# Mutations in a minibinder against a YwqK family antitoxin

The target is a toxin-antitoxin system YwqK family antitoxin from uncultured Psychroserpens sp., possibly a single domain of it.

Target sequence: MQSTGSFKDGKIVGQWTWFFKTGEPRGIGGFNDNEQKHGLWKRYHANGQLWDEGQFENGKKKGTWKVYSDAGELLKTQTFK

Starting binder: MAIFIGPFDDDDPDVNVILEFEGRIFSADIDTAGKSVEESVAILNRFLRREQRRLPSRRERRRFRRLRLATLVRLRRFLLGEN

Structure prediction before any mutation:
Amino acid sequence: MQSTGSFKDGKIVGQWTWFFKTGEPRGIGGFNDNEQKHGLWKRYHANGQLWDEGQFENGKKKGTWKVYSDAGELLKTQTFK
Amino acid sequence: MAIFIGPFDDDDPDVNVILEFEGRIFSADIDTAGKSVEESVAILNRFLRREQRRLPSRRERRRFRRLRLATLVRLRRFLLGEN
């Protein structure tokens, strides 16, 4: 799997994108100053359809997360506190 | 140099390993499902040894070897639940 993003002072920082071997985006999201997942995160099926999306706060899922089929059908909504 | 190791998702058996070496990004996705810790470490080692051989100078290959070995230790610790 290929990925692209930045490191600063030896730490993973900022927005990162992961890709399938075919070059399509597999996931997009960011990290806080402690290398924890933070902010809006999205993952995709290999056909380009959204797989899921939601927020992380300091490495933990927060708020509403939505999960979709590879045909774009909403399969699940889950809320984290 | 930098090392990042973490799952792509909490429930995902795939473990992302991302390295920075002299401005270059090396990325591997280790599928740990049904594998021992040592099998997973060996998969990463094979990938990193291949990348090491592609470096153009002996100095770079020696420096990368240090990064490779440190990364393997970190993956083993991560998979054993240490740190």

All structures and outcomes described here are computed predictions, not experimental measurements.

1. D29A alters strand 3 of the binder, where Asp29 lies against target Met1 and forms a salt bridge with target Arg26. In this variant, the predicted interaction with the target is weakened. The model cannot place the binder reliably, so no new contacts can be assigned. The starting design may depend on this salt bridge, and it remains the incumbent.

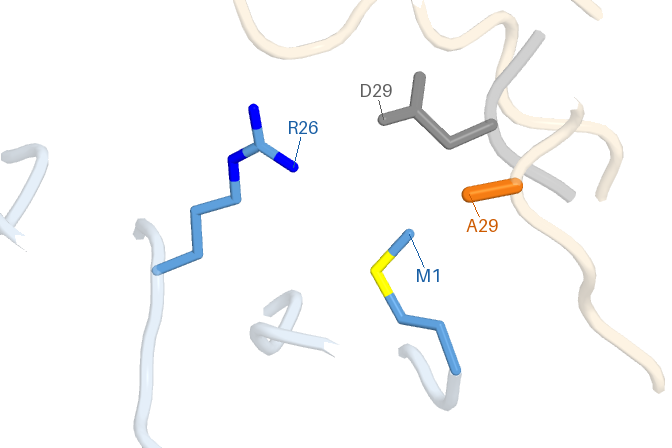
Close-up of D29A with target Met1 and Arg26, showing the old side chain in gray, the new one in orange and target residues in blue. These views use one predicted model apiece and draw its polar contacts as dashes; only those that persist from model to model count as bonds in the text.

2. N16F replaces a strand 2 asparagine that hydrogen-bonds to target Trp18. This design is predicted to bind the target better. Phe16 rests against the same tryptophan, and aromatic contact with the broad indole ring probably offers more than the hydrogen bond did. The design becomes the incumbent.

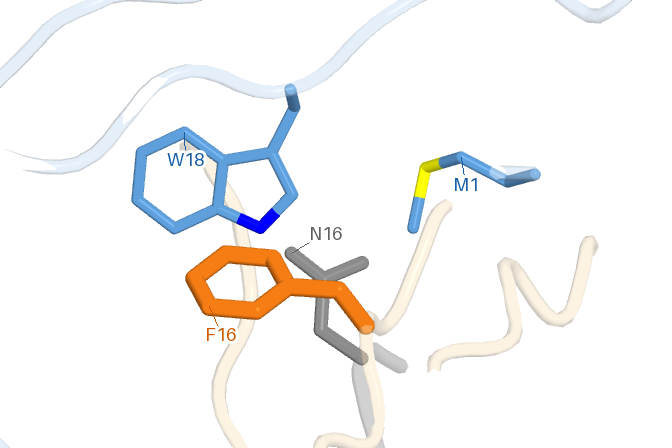
Close-up of N16F with target Met1 and Trp18.

3. D9N changes a loop aspartate that forms salt bridges with target Arg43 and Lys61 but also sits near the like-charged target Asp52. Upon this mutation, the complex is expected to form less readily. Asn9 touches Arg43 without any ion pairing. Relief from Asp52 apparently does not repay the lost salt bridges, and the mutation is dropped.

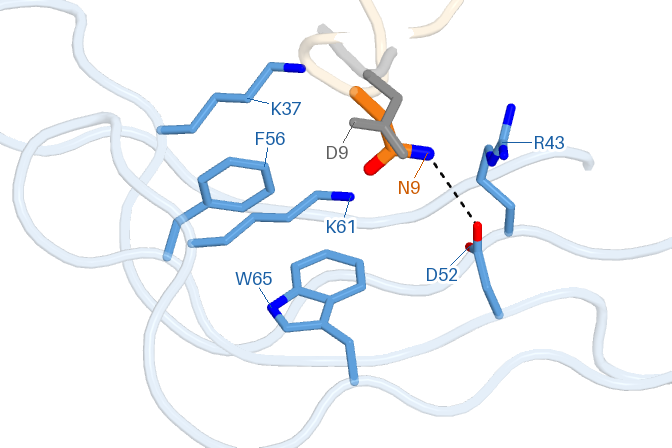
Close-up of D9N with target residues including Arg43, Asp52 and Lys61.

4. D9M replaces the same aspartate, the partner of target Arg43 and Lys61. Given D9M, the model expects essentially unaltered binding. Met9 reaches target Trp41, Arg43, Phe56 and Trp65, while binder Ser27 shifts its hydrogen bond from the backbone of target Met1 to that of Gln2, and binder Asp29 leaves Met1. Contact with this aromatic cluster plausibly offsets the lost charge, as asparagine could not. The incumbent stands.

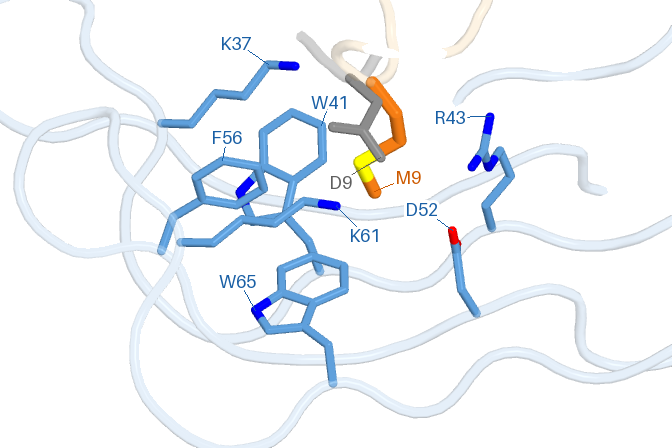
Close-up of D9M with target residues including Trp41, Arg43, Phe56 and Trp65.

5. F8E alters a loop phenylalanine that lies against target Trp18, Arg26 and Arg43, with a backbone hydrogen bond to target Lys37. Relative to the incumbent, it is predicted to be detrimental to binding. Glu8 makes no lasting contact, although binder Asp9 is no longer close to target Asp52. Despite its arginines, this site seems to call for a nonpolar side chain, and F8E is discarded.

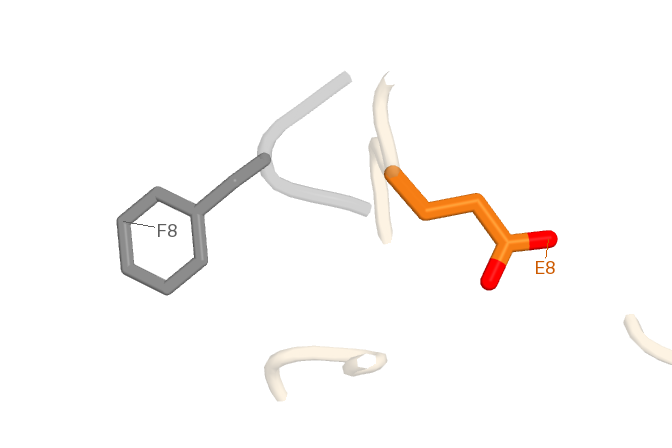
Close-up of F8E, with the earlier binder superposed on the new pose.

6. D9M is combined with I18M. Asp9 pairs with target Arg43 and Lys61, and Ile18, in strand 2, contacts target Phe7, Trp16 and Trp18. With both mutations in place, predicted binding stays about level. Met9 again meets the aromatic cluster, and Met18 keeps the tryptophans but leaves Phe7. Binder Asp11 and Asp12 gain salt bridges to target Arg43 and Arg26, respectively, while binder Ser27 loses its bond to target Met1. Gains and losses appear to cancel, and neither mutation is kept.

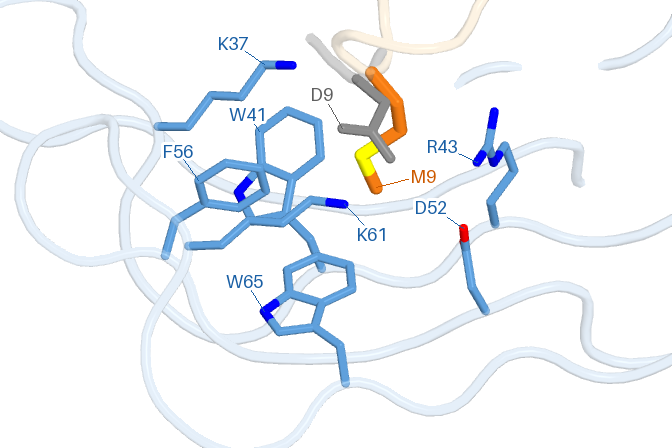
Close-up of D9M, from the design that also carries I18M, with target residues including Trp41, Arg43, Phe56 and Trp65.

7. E20V and I25L alter strands 2 and 3, where Glu20 touches target Phe7 and Ile25 touches target Trp16. In this variant, the modelled interaction is greatly weakened. Val20 and Leu25 keep the same partners, so the contacts do not explain the loss. Neither mutation can be blamed alone, and both are dropped.

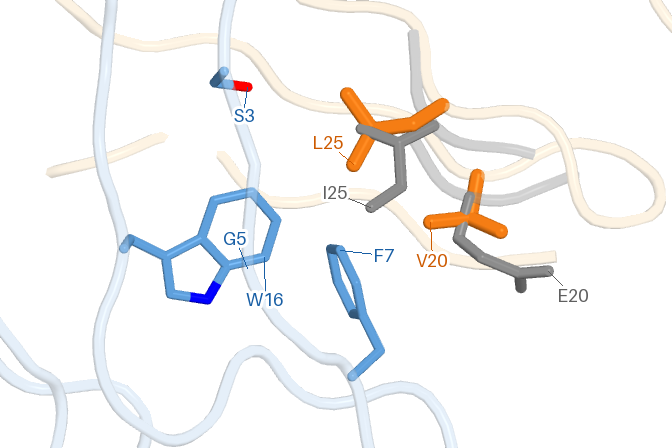
Close-up of I25L and E20V with target Ser3, Gly5, Phe7 and Trp16.

8. F8I and D12E both fall in a loop. Phe8 contacts target Trp18, Arg26, Arg43 and Lys37, and Asp12 pairs with Arg43. This design is predicted to bind worse. Glu12 preserves the salt bridge, but Ile8 has no persistent partner. Isoleucine, branched close to the backbone, may fit this site poorly despite being nonpolar, although its effect is not isolated. The incumbent is retained.

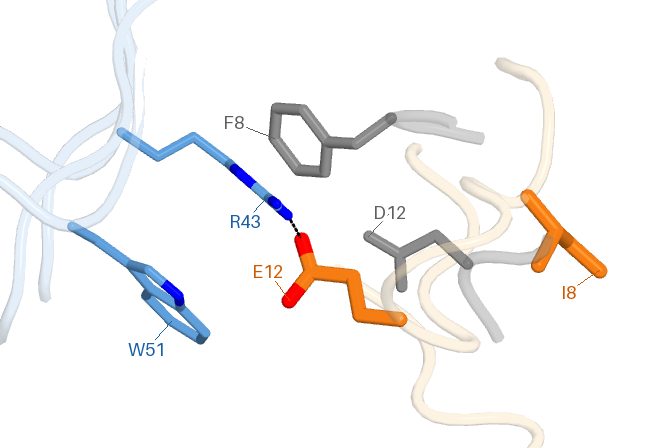
Close-up of F8I and D12E with target Arg43 and Trp51, the earlier binder superposed on the new pose.

9. F16R and I18V change strand 2, where Phe16 rests against target Trp18 and Ile18 against target Phe7, Trp16 and Trp18. Upon these mutations, the complex is expected to form much less readily. Arg16 still touches Trp18 but brings positive charge near target Arg26, and the shorter Val18 no longer reaches Trp18. Binder Pro7 loses its backbone hydrogen bond to target Lys37, while binder Asp9 settles against target Arg43. Repulsion and thinner packing may both contribute, and the pair is discarded.

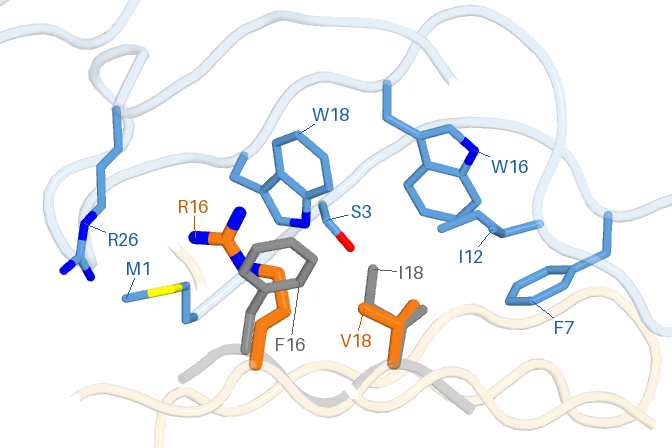
Close-up of I18V and F16R with target residues including Phe7, Trp16, Trp18 and Arg26.

10. I18T and D29N replace the isoleucine that contacts target Phe7, Trp16 and Trp18 and the aspartate that contacts target Met1 and Arg26. Given this pair, the model expects diminished binding. Thr18 keeps Phe7 and Trp16 and hydrogen-bonds to Trp18, while Asn29 touches Arg26 without a salt bridge. A more polar side chain among the aromatic rings, the missing charge, or both could be responsible. Neither is carried forward.

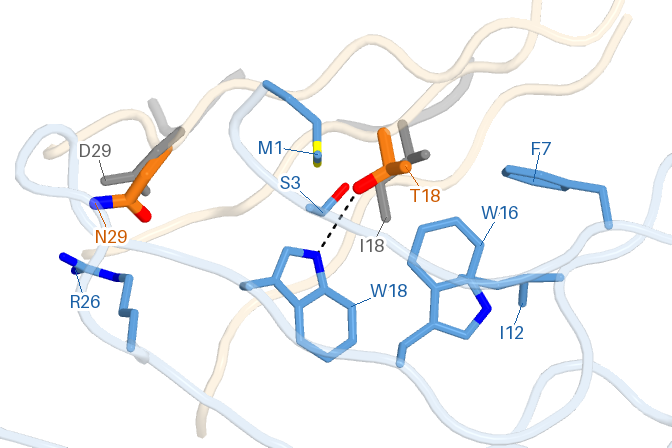
Close-up of I18T and D29N with target residues including Met1, Phe7, Trp16, Trp18 and Arg26.

11. S27L replaces a strand 3 serine that hydrogen-bonds to the backbone of target Met1 and Ser3 and to the Ser3 side chain. It is predicted to be strongly detrimental relative to the incumbent. No dependable binding geometry emerges. Leucine lacks the hydroxyl and probably crowds the target's N-terminal segment, so Ser27 stays.

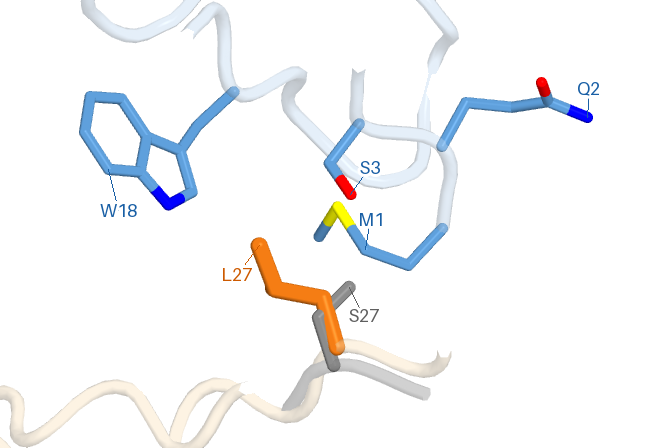
Close-up of S27L with target Met1, Gln2, Ser3 and Trp18.

12. F8L is combined with D29A. Phe8 contacts target Trp18, Arg26, Arg43 and Lys37, and Asp29 contacts target Met1 and Arg26. With both in place, predicted binding rises. Leu8 keeps the phenylalanine's partners and adds target Gly27, while Ala29 makes no regular contact. Binder Asp12 switches from Arg43 to Arg26, binder Asp11 pairs with Arg43, and binder Asp9 lies against it. Binder Pro7 loses its bond to Lys37, and binder Ile18 leaves Trp18. Leucine may seat the loop better, with Asp12 taking over the role of Asp29. However, F8L is not tested alone, and design 1 tested D29A without Phe16, so the credit cannot be divided. This design becomes the incumbent.

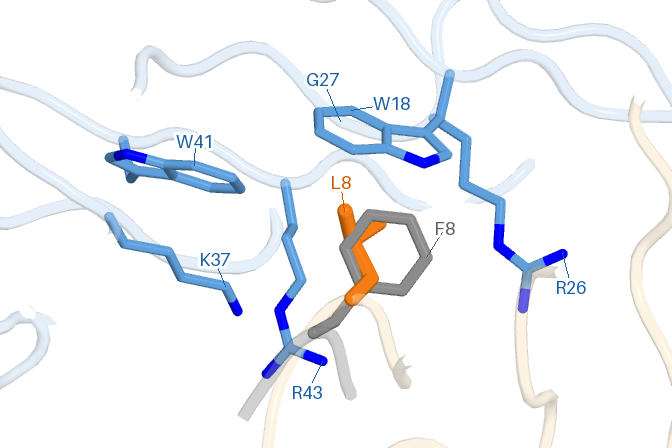
Close-up of F8L, from the design that also carries D29A, with target Trp18, Arg26, Gly27, Lys37, Trp41 and Arg43.

13. A2W alters strand 1, where Ala2 sits against target Phe7 and Gly10. In this variant, the predicted interaction is greatly weakened. Trp2 finds no stable contact, binder Phe4 loses target Phe7, and binder Leu8 loses target Gly27. The indole is probably too large for this close approach and displaces the binder. Ala2 is retained.

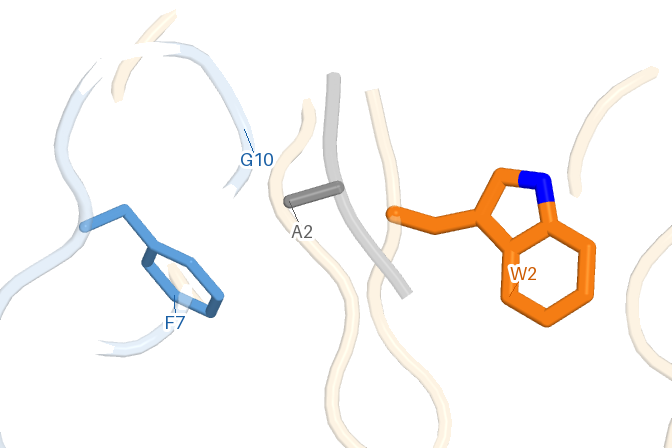
Close-up of A2W with target Phe7 and Gly10.

14. D9M and I18M are now made in the incumbent carrying Leu8 and Ala29. Asp9 pairs with target Arg43 and Lys61 near Asp52, and Ile18 contacts target Ser3, Phe7 and Trp16. This design is predicted to bind better. Met9 lies against target Trp41, Arg43, Phe56 and Trp65, and Met18 trades Phe7 for Trp18. The same pair was neutral in design 6, so its value depends on the background. Here Met18 restores a missing Trp18 contact, and Leu8 may position Met9 more favorably. Both mutations enter the incumbent.

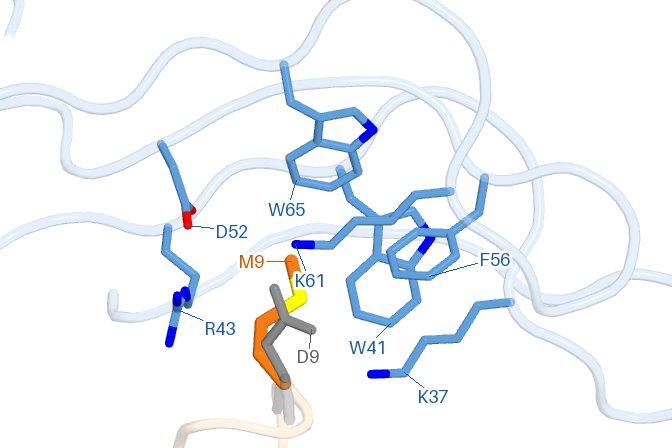
Close-up of D9M, made together with I18M, with target residues including Trp41, Arg43, Phe56 and Trp65.

15. K35R and V73A alter a loop and helix 2, at binder positions with no sustained target contact. Upon these mutations, the complex is expected to form about as readily. Arg35 and Ala73 also stay clear of the target, which probably explains the indifference. The incumbent is unchanged.

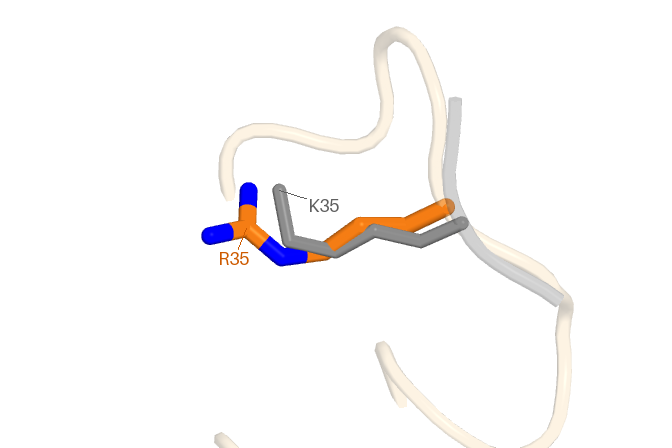
Close-up of K35R, from the design that also carries V73A.

16. M9D and D12N replace the methionine that contacts target Trp41, Arg43, Phe56 and Trp65 and the aspartate that pairs with target Arg26. Given these mutations, the model expects sharply diminished binding. Asp9 regains a salt bridge to Arg43 but misses the aromatic cluster, and Asn12 only grazes Arg26. Binder Leu8 loses target Arg26, Gly27 and Arg43, although binder Met18 gains target Ile12. The loop appears to loosen as a whole, and both mutations are dropped.

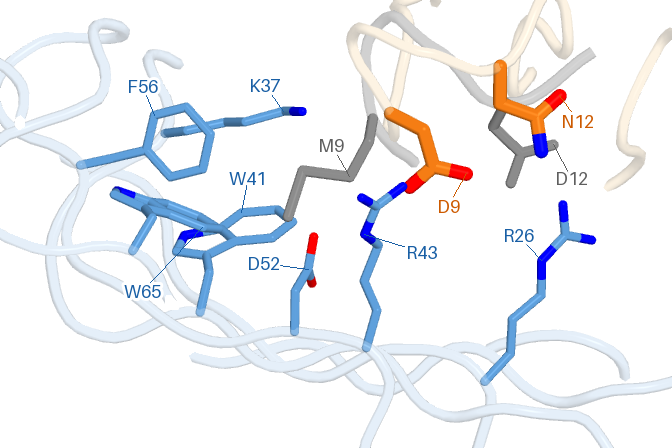
Close-up of M9D and D12N with target residues including Arg26, Trp41, Arg43, Phe56 and Trp65.

17. D14V and E39Q change a strand 2 aspartate that touches and ion-pairs with target Arg26, and a helix 1 glutamate outside the interface. Relative to the incumbent, the pair is predicted to be neutral for binding. Val14 still touches Arg26, and Gln39 has no target partner. Binder Asp12 moves from Arg26 to target Arg43, and binder Leu8 loses target Gly27 and Trp41. The Asp14 salt bridge seems dispensable, but the incumbent stands.

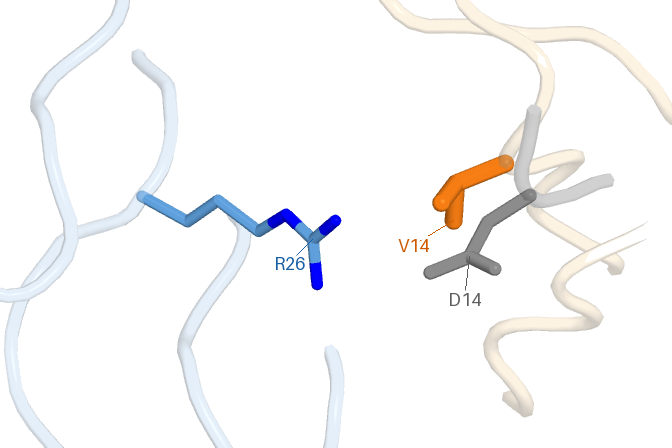
Close-up of D14V with target Arg26.

18. D14Y and E20D alter strand 2, where Asp14 pairs with target Arg26 and Glu20 touches target Phe7. With both in place, predicted binding stays about level. Tyr14 lies against Arg26 and Asp20 keeps Phe7, while binder Phe4 loses Phe7 and binder Leu8 loses target Gly27 and Trp41. Contact with the arginine may again substitute for ion pairing. Neither mutation is adopted.

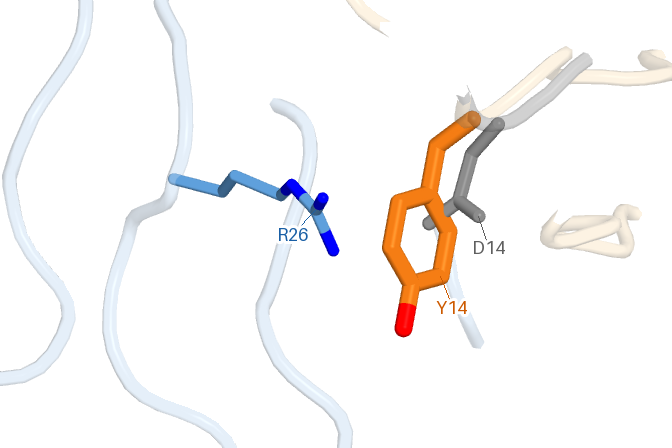
Close-up of D14Y with target Arg26.

The best design is design 14, which carries F8L, D9M, N16F, I18M and D29A and is predicted to bind far better than the starting binder, with a confidently modelled interface.

Final binder: MAIFIGPLMDDDPDVFVMLEFEGRIFSAAIDTAGKSVEESVAILNRFLRREQRRLPSRRERRRFRRLRLATLVRLRRFLLGEN

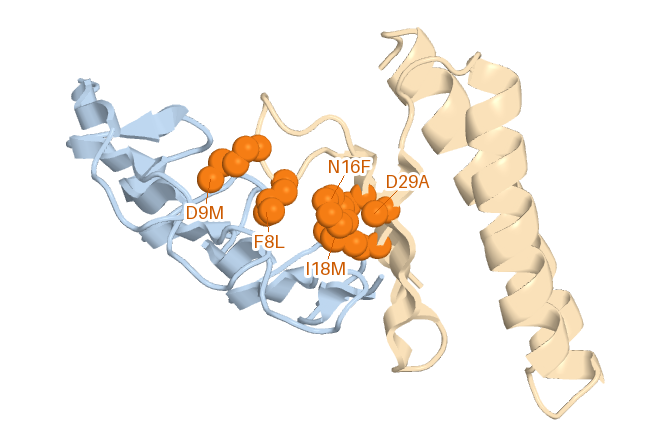
The whole final complex, with the target in pale blue, the binder in pale orange and side chains that differ from the start as orange spheres.

The predictions favor nonpolar coverage of the target's aromatic residues. Binder Phe16 and Met18 cover target Trp18, with Met18 and Ile25 against target Trp16. Binder Phe4, never varied, contacts target Phe7, Ile12 and Phe31. In the loop, the preferred combination is Leu8, between target Trp18 and Arg43, and Met9, reaching target Trp41, Phe56 and Trp65. The methionines pay off only once Leu8 and Ala29 are present. Binder Asp11 and Asp12 supply negative charge to target Arg43 and Arg26, while position 14 also accepts valine or tyrosine. Position 2 is best kept small, and position 27 as a hydrogen-bonding serine.

The predictions disfavor bulk at positions 2 and 27, glutamate at 8, asparagine at 9, and removing Asp29 alone from the starting design. On the weaker evidence of paired mutations, they also disfavor isoleucine at 8, arginine at 16, valine or threonine at 18, Val20 with Leu25, and a return to Asp9 with Asn12.